Reading mutations in a nanobody against CrcB

Our target is the camphor resistance protein CrcB from Hyphomicrobiales, or possibly one domain of it, and our binder is a nanobody.

Target sequence: MICLTGVRAMAADGLITVRSSYAAKETMERLEAEVKAKGLTVFARVDHTAGAAAVGLRLRPTDLLIFGNAKGGTPLMQAAQTISIDLPLKAMVWQDESGAAWLSYNDPAWLAKRHGLGSDVQPTVDALSGALRALAKAAAGIP

Starting nanobody: EVQLVESGGGLVQAGGSLRLSCVASGITLNSFILAWYRQPPGNERDWVATILGLLGVSADSVKGRFTVSRDNAKNTLYLQMNSLEPEDTATYYCWDDDSNIWGQGTLVTVSS

In silico complex, binder last:
């Protein structure tokens, strides 16, 4: 079976993915609601499936939420301005070929390493990692 | 002078509870991210809990037992510690993201 090669997992260094108990549409609605309820700002939602359809192409459900807080993100950008390409935080909800729904987001520790950030930002990395994990669990219905 | 001062530590028997406070002076504790860390004797400092906006999160080792909260009117960050275990023995520090300042710590000793 080709999925035994692990190719999809290896192609996504620094990507954390969790299985959702809900369909992709509901997972994204839950994520957006939780982000707002926890005092974070939704900056953008990019519905890639709709974008593909608008140009006559078919894409399984693929939806991106860009969210965050300027106070939370600015210290990282002050430490390494280039991390701004990876901020604000973002998470995507997608459906695979079997119909299963997933939620994926960038690992803040991987992002910090990518931009040469070290121990002096570790408390911020810990905070963002914990927040993303909690938001993902709430959206995906994971206890 | 800008500083964070932890209090509420002490000696407690296993299964007990303590509430730690972190009071800021010289600054307002309005950072989006505030955190608690701990340093067990002879070990490195470990993350305990963070409040990020309205979202409180904690390390797996203390999940369900420790709760972080804040009271902006009192300029104070709290850590409620329940069901304490000897492994929770450590000096506890608060940290403010905006200023990148640490408190001086408060010692918690949990006896079996």
């Amino acid at each position: 079976m080709i999925c035994l090669t692990g190719v999809r997992a290896m192609a996504a260094d620094g990507l954390i993915t969790v299985r959702s108990s809900y369909a992709a549409k509901e997972t994204m609605e839950r994520l957006e609601a939780e982000v707002k309820a926890k005092g974070l700002t939704v900056f953008a939602r990019v519905d890639h499936t709709a974008g593909a359809a608008a140009v006559g192409l078919r894409l399984r459900p693929t939806d991106l939420l860009i969210f965050g807080n300027a106070k939370g993100g600015t210290p990282l950008m002050q430490a390494a301005q280039t991390i701004s390409i990876d901020l604000p935080l973002k998470a995507m909800v997608w459906q695979d070929e079997s119909g299963a729904a997933w939620l994926s987001y960038n690992d803040p520790a991987w992002l910090a390493k990518r931009h040469g950030l070290g121990s002096d930002v570790q408390p911020t990395v810990d905070a963002l990692s914990g927040a993303l994990r909690a938001l993902a669990k709430a959206a995906a219905g994971i206890p | 002078e800008v500083q964070l001062v932890e209090s509420g530590g002490g000696l407690v028997q296993a299964g007990g509870s303590l509430r730690l406070s972190c009071v800021a002076s010289g600054i307002t504790l309005n950072s989006f991210i505030l955190a608690w860390y701990r340093q067990p004797p002879g070990n490195e400092r470990d993350w305990v809990a963070t409040i990020l906006g309205l979202l409180g999160v904690s390390a797996d080792s203390v999940k369900g037992r420790f709760t972080v909260s804040r009271d902006n009117a009192k300029n104070t960050l709290y850590l409620q510690m329940n069901s304490l275990e000897p492994e929770d023995t450590a000096t506890y520090y608060c940290w403010d993201d905006d200023s990148n300042i640490w408190g001086q710590g408060t010692l918690v000793t949990v006896s079996s």

Residues are numbered sequentially along each chain, without an antibody numbering scheme. All the structures and outcomes here come from computation, and none from experiment.

The site includes a helical stretch of the target from Q122 to K137, together with patches around K38 and K71. At the start, the binder's CDR1 lies by the K71 patch, its CDR2 spans K38 and the helix, and its CDR3 and framework meet the helix near P123. Each variant is built from the running best and compared with it.

Is binding lower or higher after T50->I, L55->N and N100->T?

Prediction: Much lower. Beforehand, the binder's CDR2 rests T50 on target A127 and L55 on target K38, A131 and A134, while N100 in CDR3 only grazes target D120. The variant cannot be placed reliably. Putting a polar asparagine on nonpolar alanines may be costly, but the three mutations share the result.

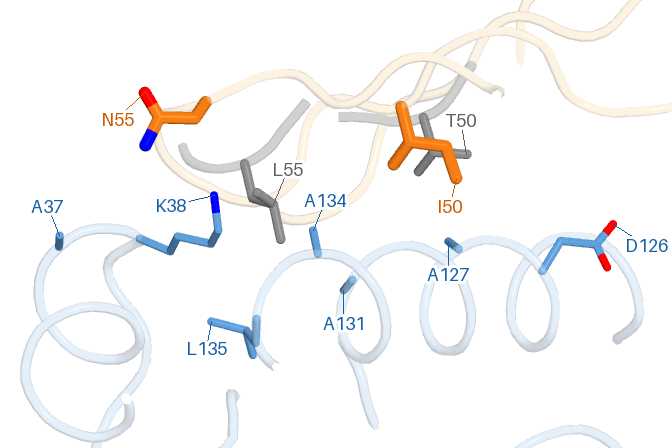
L55->N and T50->I near target K38, A127, A131 and A134, with old side chains gray, new ones orange and target residues blue. Here and below, any dashes link polar atoms that lie close in one sampled model; the text counts only contacts that most of the models share.

Is binding gained or reduced with S58->Y in CDR2?

Prediction: Reduced. Neither serine nor tyrosine keeps a steady contact with the target here. Elsewhere, binder D97 gains packing against target P75, so the contacts do not explain the decline.

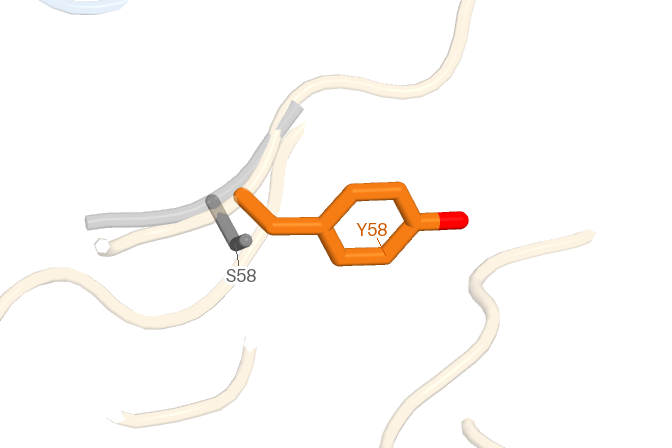
S58->Y, with no target residue close enough to be drawn.

Would F32->Y, T50->R and D98->K leave the nanobody binding any differently?

Prediction: Yes, far more weakly. In the running best, binder F32 in CDR1 lies against target L40, N69 and K71, T50 meets target A127, and D98 in CDR3 brushes target K71. No dependable complex emerges for the variant. Arginine may be too large for its place, and the new lysine may repel target K71, though neither idea is tested alone.

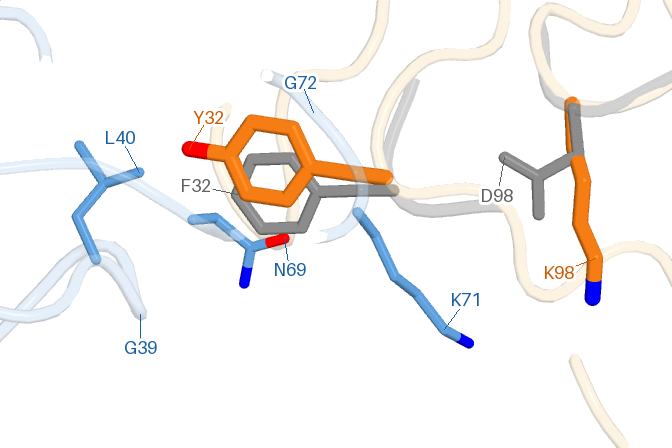
F32->Y and D98->K laid onto the earlier design's pose, near target L40, N69 and K71.

Would swapping the running best for the G53->N variant improve our hit?

Prediction: No, a setback. The CDR2 glycine hardly reaches target K38, whereas asparagine hydrogen-bonds to that residue's backbone. However, the backbone hydrogen bonds from binder L54 to target K38 and from binder N30 to target K71 disappear. In this setting, the new bond seems not to repay what it displaces.

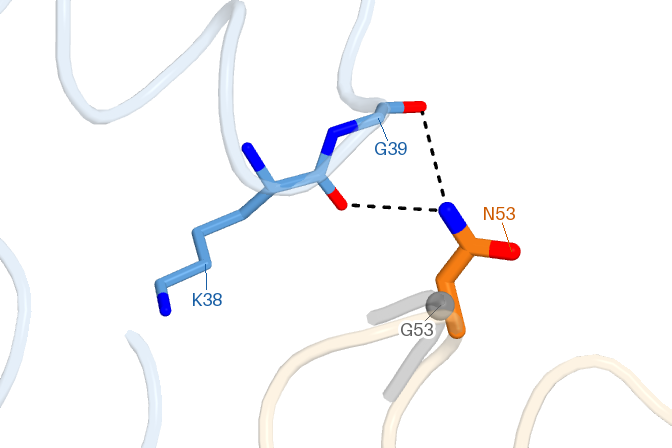
G53->N beside target K38 and G39.

How should we characterise the effect of N30->R, D97->P and N100->F on binding?

Prediction: Very unfavourable. Binder N30 in CDR1 starts with its backbone bonded to target K71, D97 in CDR3 hydrogen-bonds to target T124, and N100 skims target D120. Afterwards the binder's position is uncertain. Proline cannot make the aspartate's side-chain bond and may distort CDR3, but we cannot separate it from its companions.

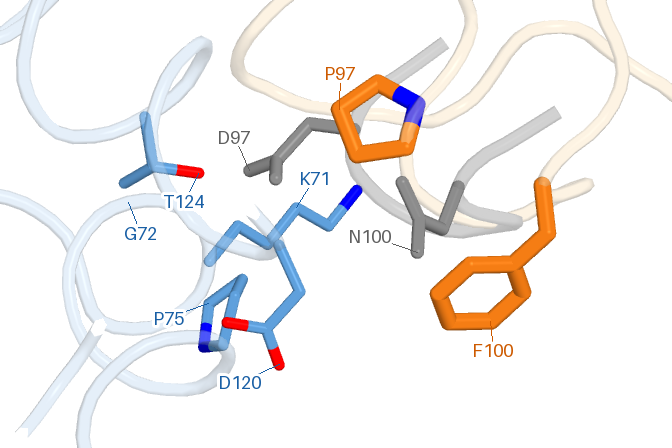
D97->P and N100->F near target K71, P75, D120 and T124.

What would you expect L55->I to do to the strength of binding, if anything?

Prediction: Probably weaken it greatly. Leucine fits against target K38, A131 and A134, yet its isomer leaves the model without a trustworthy arrangement. Both are equally nonpolar, which points to shape. Isoleucine branches right next to the backbone, where it may crowd the CDR2 loop.

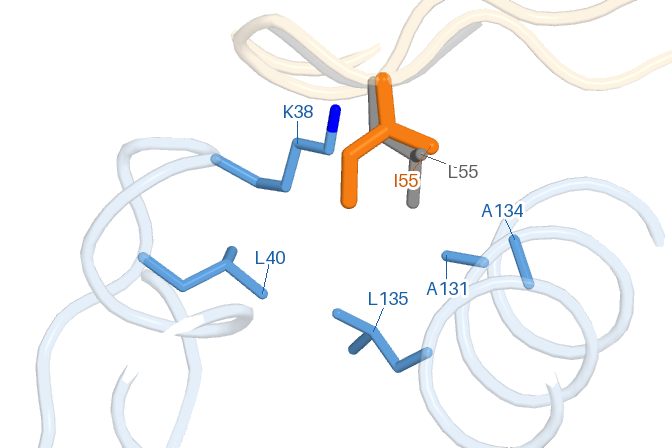
L55->I among target K38, L40, A131, A134 and L135.

Is binding lower or higher after F32->L, L52->M and L54->I?

Prediction: Lower. Binder L32 keeps target L40 and N69 but loses K71. In CDR2, M52 keeps target A131 and trades A127 for L40, while I54 still leans on target K38 without the backbone hydrogen bond. Binder N30 also loses its bond to target K71. There are gains, including binder I33 against target L128 and binder L55 against target L135, but they apparently fall short of the losses.

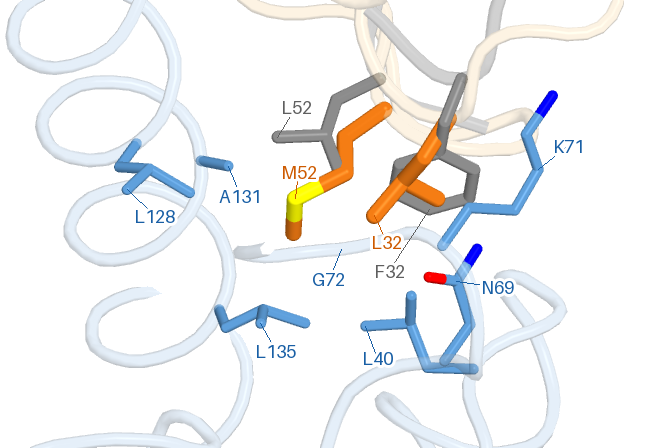
L52->M and F32->L near target L40, N69, K71 and A131.

Is binding gained or reduced with L34->V in CDR1?

Prediction: Gained. Neither side chain touches the target steadily. Binder L52 now reaches target L128, while the hydrogen bonds from binder N30 to target K71 and from binder D97 to target T124 vanish. The smaller valine may act indirectly, letting the loops settle differently. This variant becomes the running best.

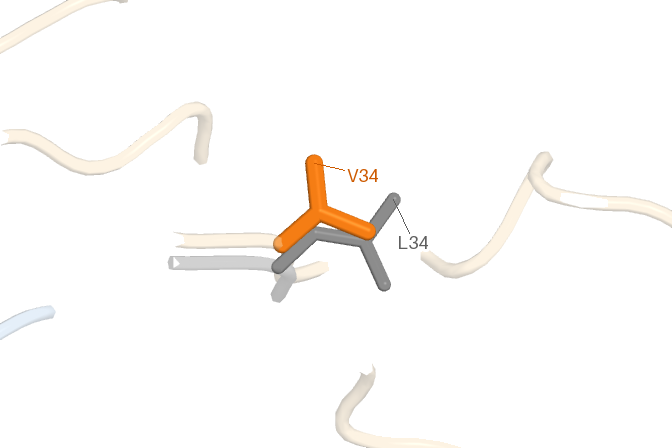
L34->V, with no target residue near enough to be shown.

Would F32->Y, L52->K and L54->I leave the nanobody binding any differently?

Prediction: Yes, much more weakly. Binder F32 starts by the target's K71 patch, L52 covers target A127, L128 and A131, and L54 holds target K38 through packing and a backbone bond. The variant has no convincing placement. Burying lysine's charge on that nonpolar helix face is a plausible cause, though it is not isolated.

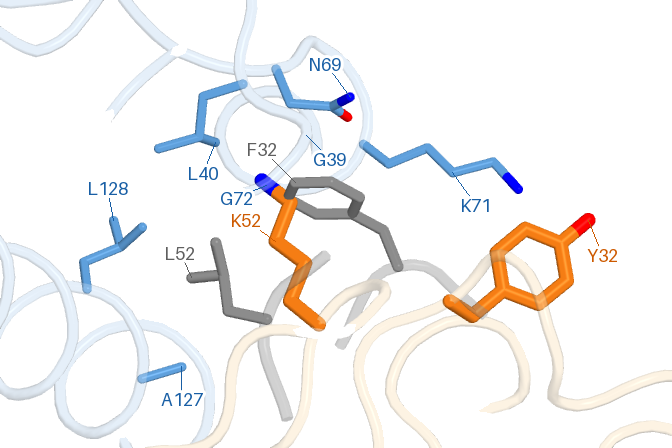
F32->Y and L52->K laid onto the earlier design's pose, near target L40, K71, A127 and L128.

Would trading the running best for the L52->V, L55->Y and V57->M variant improve our hit?

Prediction: No, a large setback. These CDR2 residues line the target helix, with L52 around A127 to A131, L55 at A131 and A134, and V57 over G130. Their replacements yield no reliable complex. Shortening one side chain while enlarging its neighbours may spoil a close fit to this shallow surface.

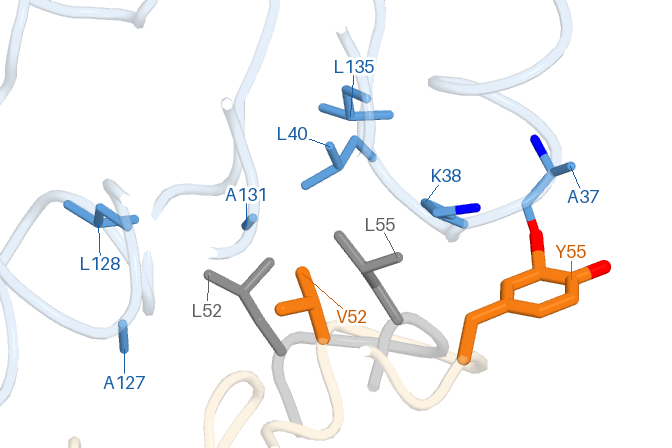
L52->V and L55->Y near target K38, A127, L128 and A131.

How should we characterise the effect of D97->Q on binding?

Prediction: Favourable. By now this CDR3 aspartate makes only glancing contact with target K71, P75 and T124. Glutamine is longer and, unlike aspartate, can donate a hydrogen bond, and it forms one with the backbone of target K71. That appears to outweigh the loss of a salt bridge between binder D98 and the same lysine. We carry Q97 forward alongside V34.

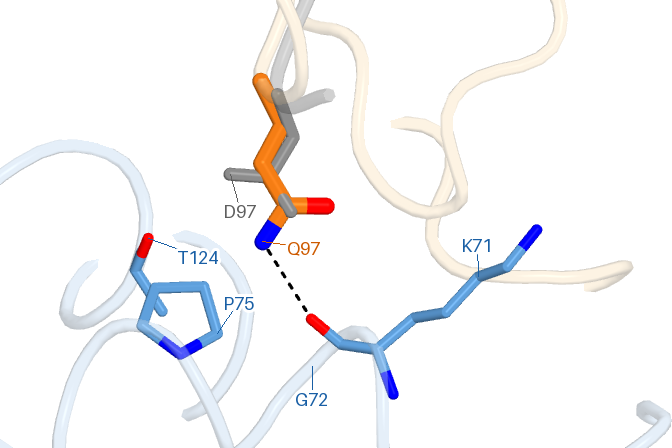
D97->Q near target K71, G72, P75 and T124.

What would you expect F32->I, L54->K and L55->E to do to the strength of binding?

Prediction: Probably weaken it. Binder F32 currently covers target N69, K71 and G72, but isoleucine retains only N69. Binder K54 preserves the backbone bond to target K38 and adds packing on G39. Binder E55 forms a salt bridge with target K38, but leaves A131 and A134 and approaches the like charge of target E34. Binder I33 and L52 also let go of target A127. The new polar contacts seem a poor exchange for so much nonpolar packing.

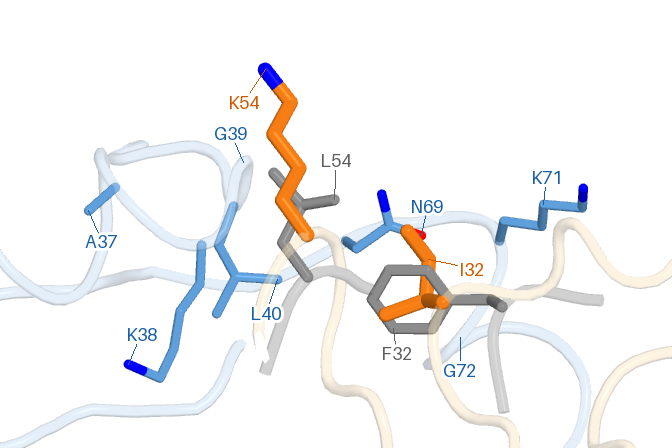
F32->I and L54->K near target K38, G39, N69 and K71.

Is binding lower or higher after F32->Y, T50->S and G53->N?

Prediction: Higher. Binder Y32 keeps target N69, K71 and G72 and adds L40, while the smaller S50 stays on target A127. Binder N53 hydrogen-bonds to the backbone of both target K38 and G39, although L54 again loses its backbone bond. Binder I33 also gains target T124, and binder L55 gains target L135.

Recall that G53->N alone is a predicted setback in the starting design, so its value may depend on its surroundings. No single mutation can take the credit, and all three enter the running best.

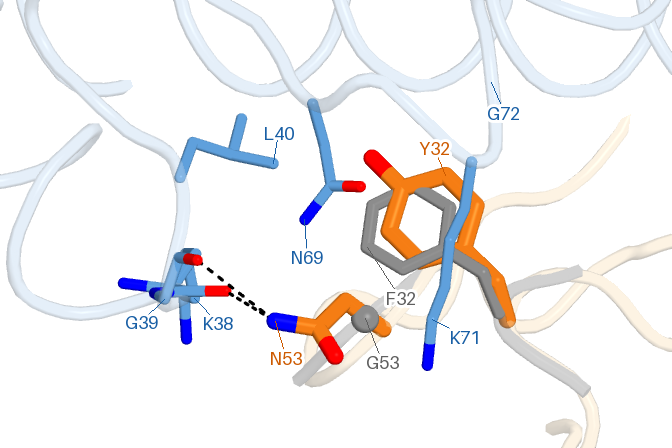
F32->Y and G53->N near target K38, G39, L40, N69 and K71.

Is binding gained or reduced with L55->E on its own?

Prediction: Reduced. Glutamate again makes a salt bridge with target K38, but gives up the leucine's contacts with target A131, A134 and L135. Binder Y32 loses target L40, L52 loses target A131, and N53 loses its bond to target G39. Even with another salt bridge, from binder D60 to target K137, charge pairing seems unable to replace this nonpolar cluster.

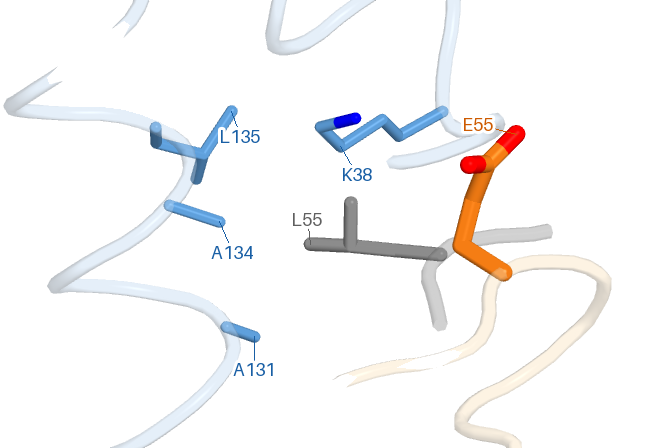
L55->E among target K38, A131, A134 and L135.

Would I33->T leave the nanobody binding any differently?

Prediction: Yes, more weakly. The CDR1 isoleucine sits against target T124 and A127, whereas threonine only just reaches A127. Being shorter and more polar, it probably leaves this part of the helix poorly covered.

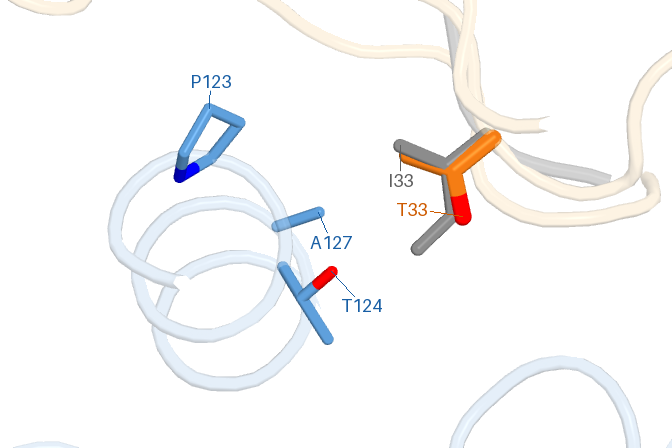
I33->T near target P123, T124 and A127.

Would swapping the running best for the L52->R, L54->F and V57->Q variant improve our hit?

Prediction: No, a severe setback. Binder L52 starts on target A127, L128 and A131, L54 on target K38, and V57 on target G130. With larger residues at all three positions, the model cannot settle on a binding geometry. As with the earlier lysine, a charge at binder position 52 is a reasonable suspect, but it again arrives in company.

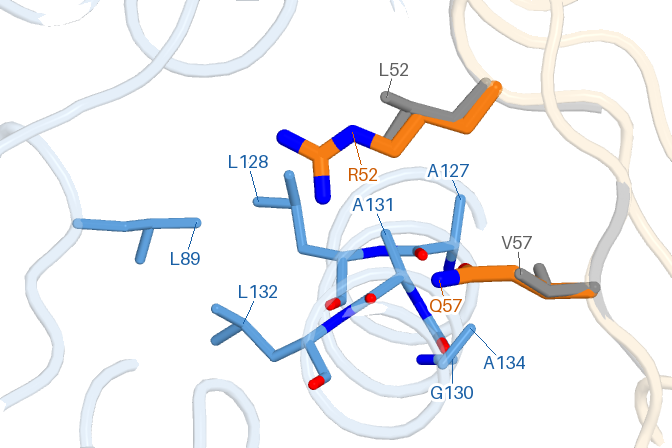
L52->R and V57->Q laid onto the earlier design's pose, near target A127, L128, G130 and A131.

How should we characterise the effect of L55->M on binding?

Prediction: Neutral, with binding about the same. Methionine keeps target K38, A131 and L135, though A134 drops away and binder Y32 loses target L40. Like leucine, it is nonpolar and unbranched next to the backbone, which may explain why it is tolerated where isoleucine is not. The running best keeps its leucine.

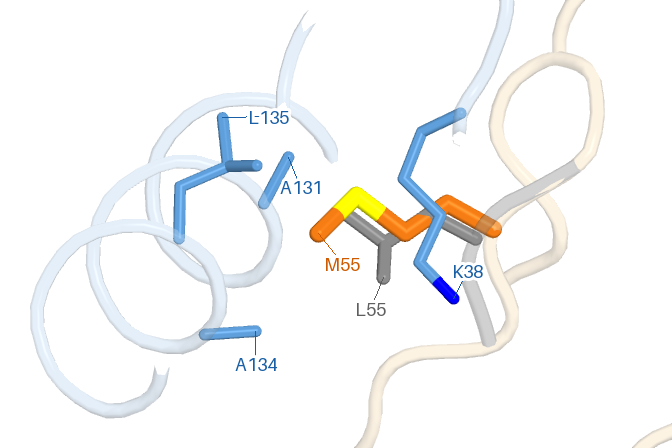
L55->M among target K38, A131, A134 and L135.

What would you expect Y32->Q to do to the strength of binding?

Prediction: Probably weaken it. Glutamine stays against target N69, K71 and G72 and adds a hydrogen bond to N69, but loses L40. Binder L54 recovers its backbone bond to target K38, while binder Q97 shifts its bond from target K71 to T124. The broad aromatic ring seems to suit this patch better than a slender polar side chain.

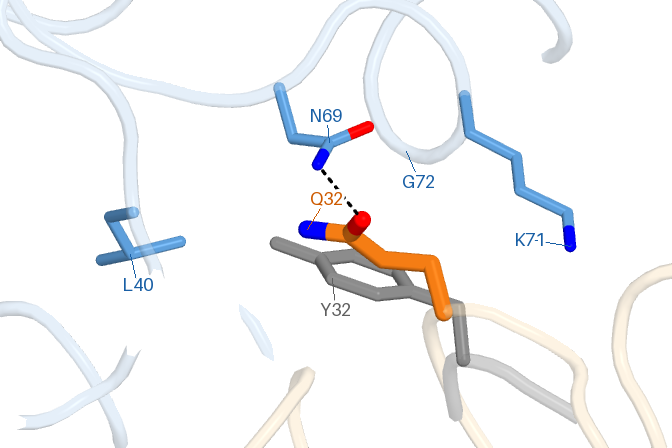
Y32->Q near target L40, N69, K71 and G72.

The best design overall therefore carries L34->V, D97->Q, F32->Y, T50->S and G53->N. It is predicted to bind far better than the start, with a confidently modelled interface.

Final nanobody: EVQLVESGGGLVQAGGSLRLSCVASGITLNSYIVAWYRQPPGNERDWVASILNLLGVSADSVKGRFTVSRDNAKNTLYLQMNSLEPEDTATYYCWDQDSNIWGQGTLVTVSS

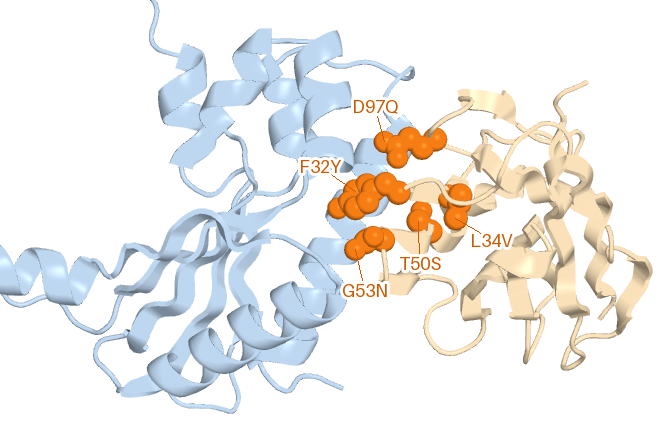
The whole final complex, with the target pale blue, the binder pale orange and the side chains that differ from the start as orange spheres.

So what does this target want? The predictions favor close nonpolar cover of its helix from binder I33, L52, L55 and V57, with leucine or methionine at position 55. Binder Y37, W47, W95 and W102 surround target P123 and D126, and binder S58 and D60 engage target R133, though these roles are largely untested.

Beside the helix, the predictions favor an aromatic ring at binder position 32 against target L40, N69 and K71, and a glutamine at 97 reaching the target's backbone. They also favor valine at 34, and asparagine at 53 when it comes with Y32 and S50 in this improved background.

They argue against isoleucine or glutamate at binder position 55, threonine at 33, glutamine at 32 and tyrosine at 58. More tentatively, they discourage charge at 52 and bulk at 50. A new hydrogen bond or salt bridge tends to be a poor predicted bargain when it costs the nonpolar packing around it.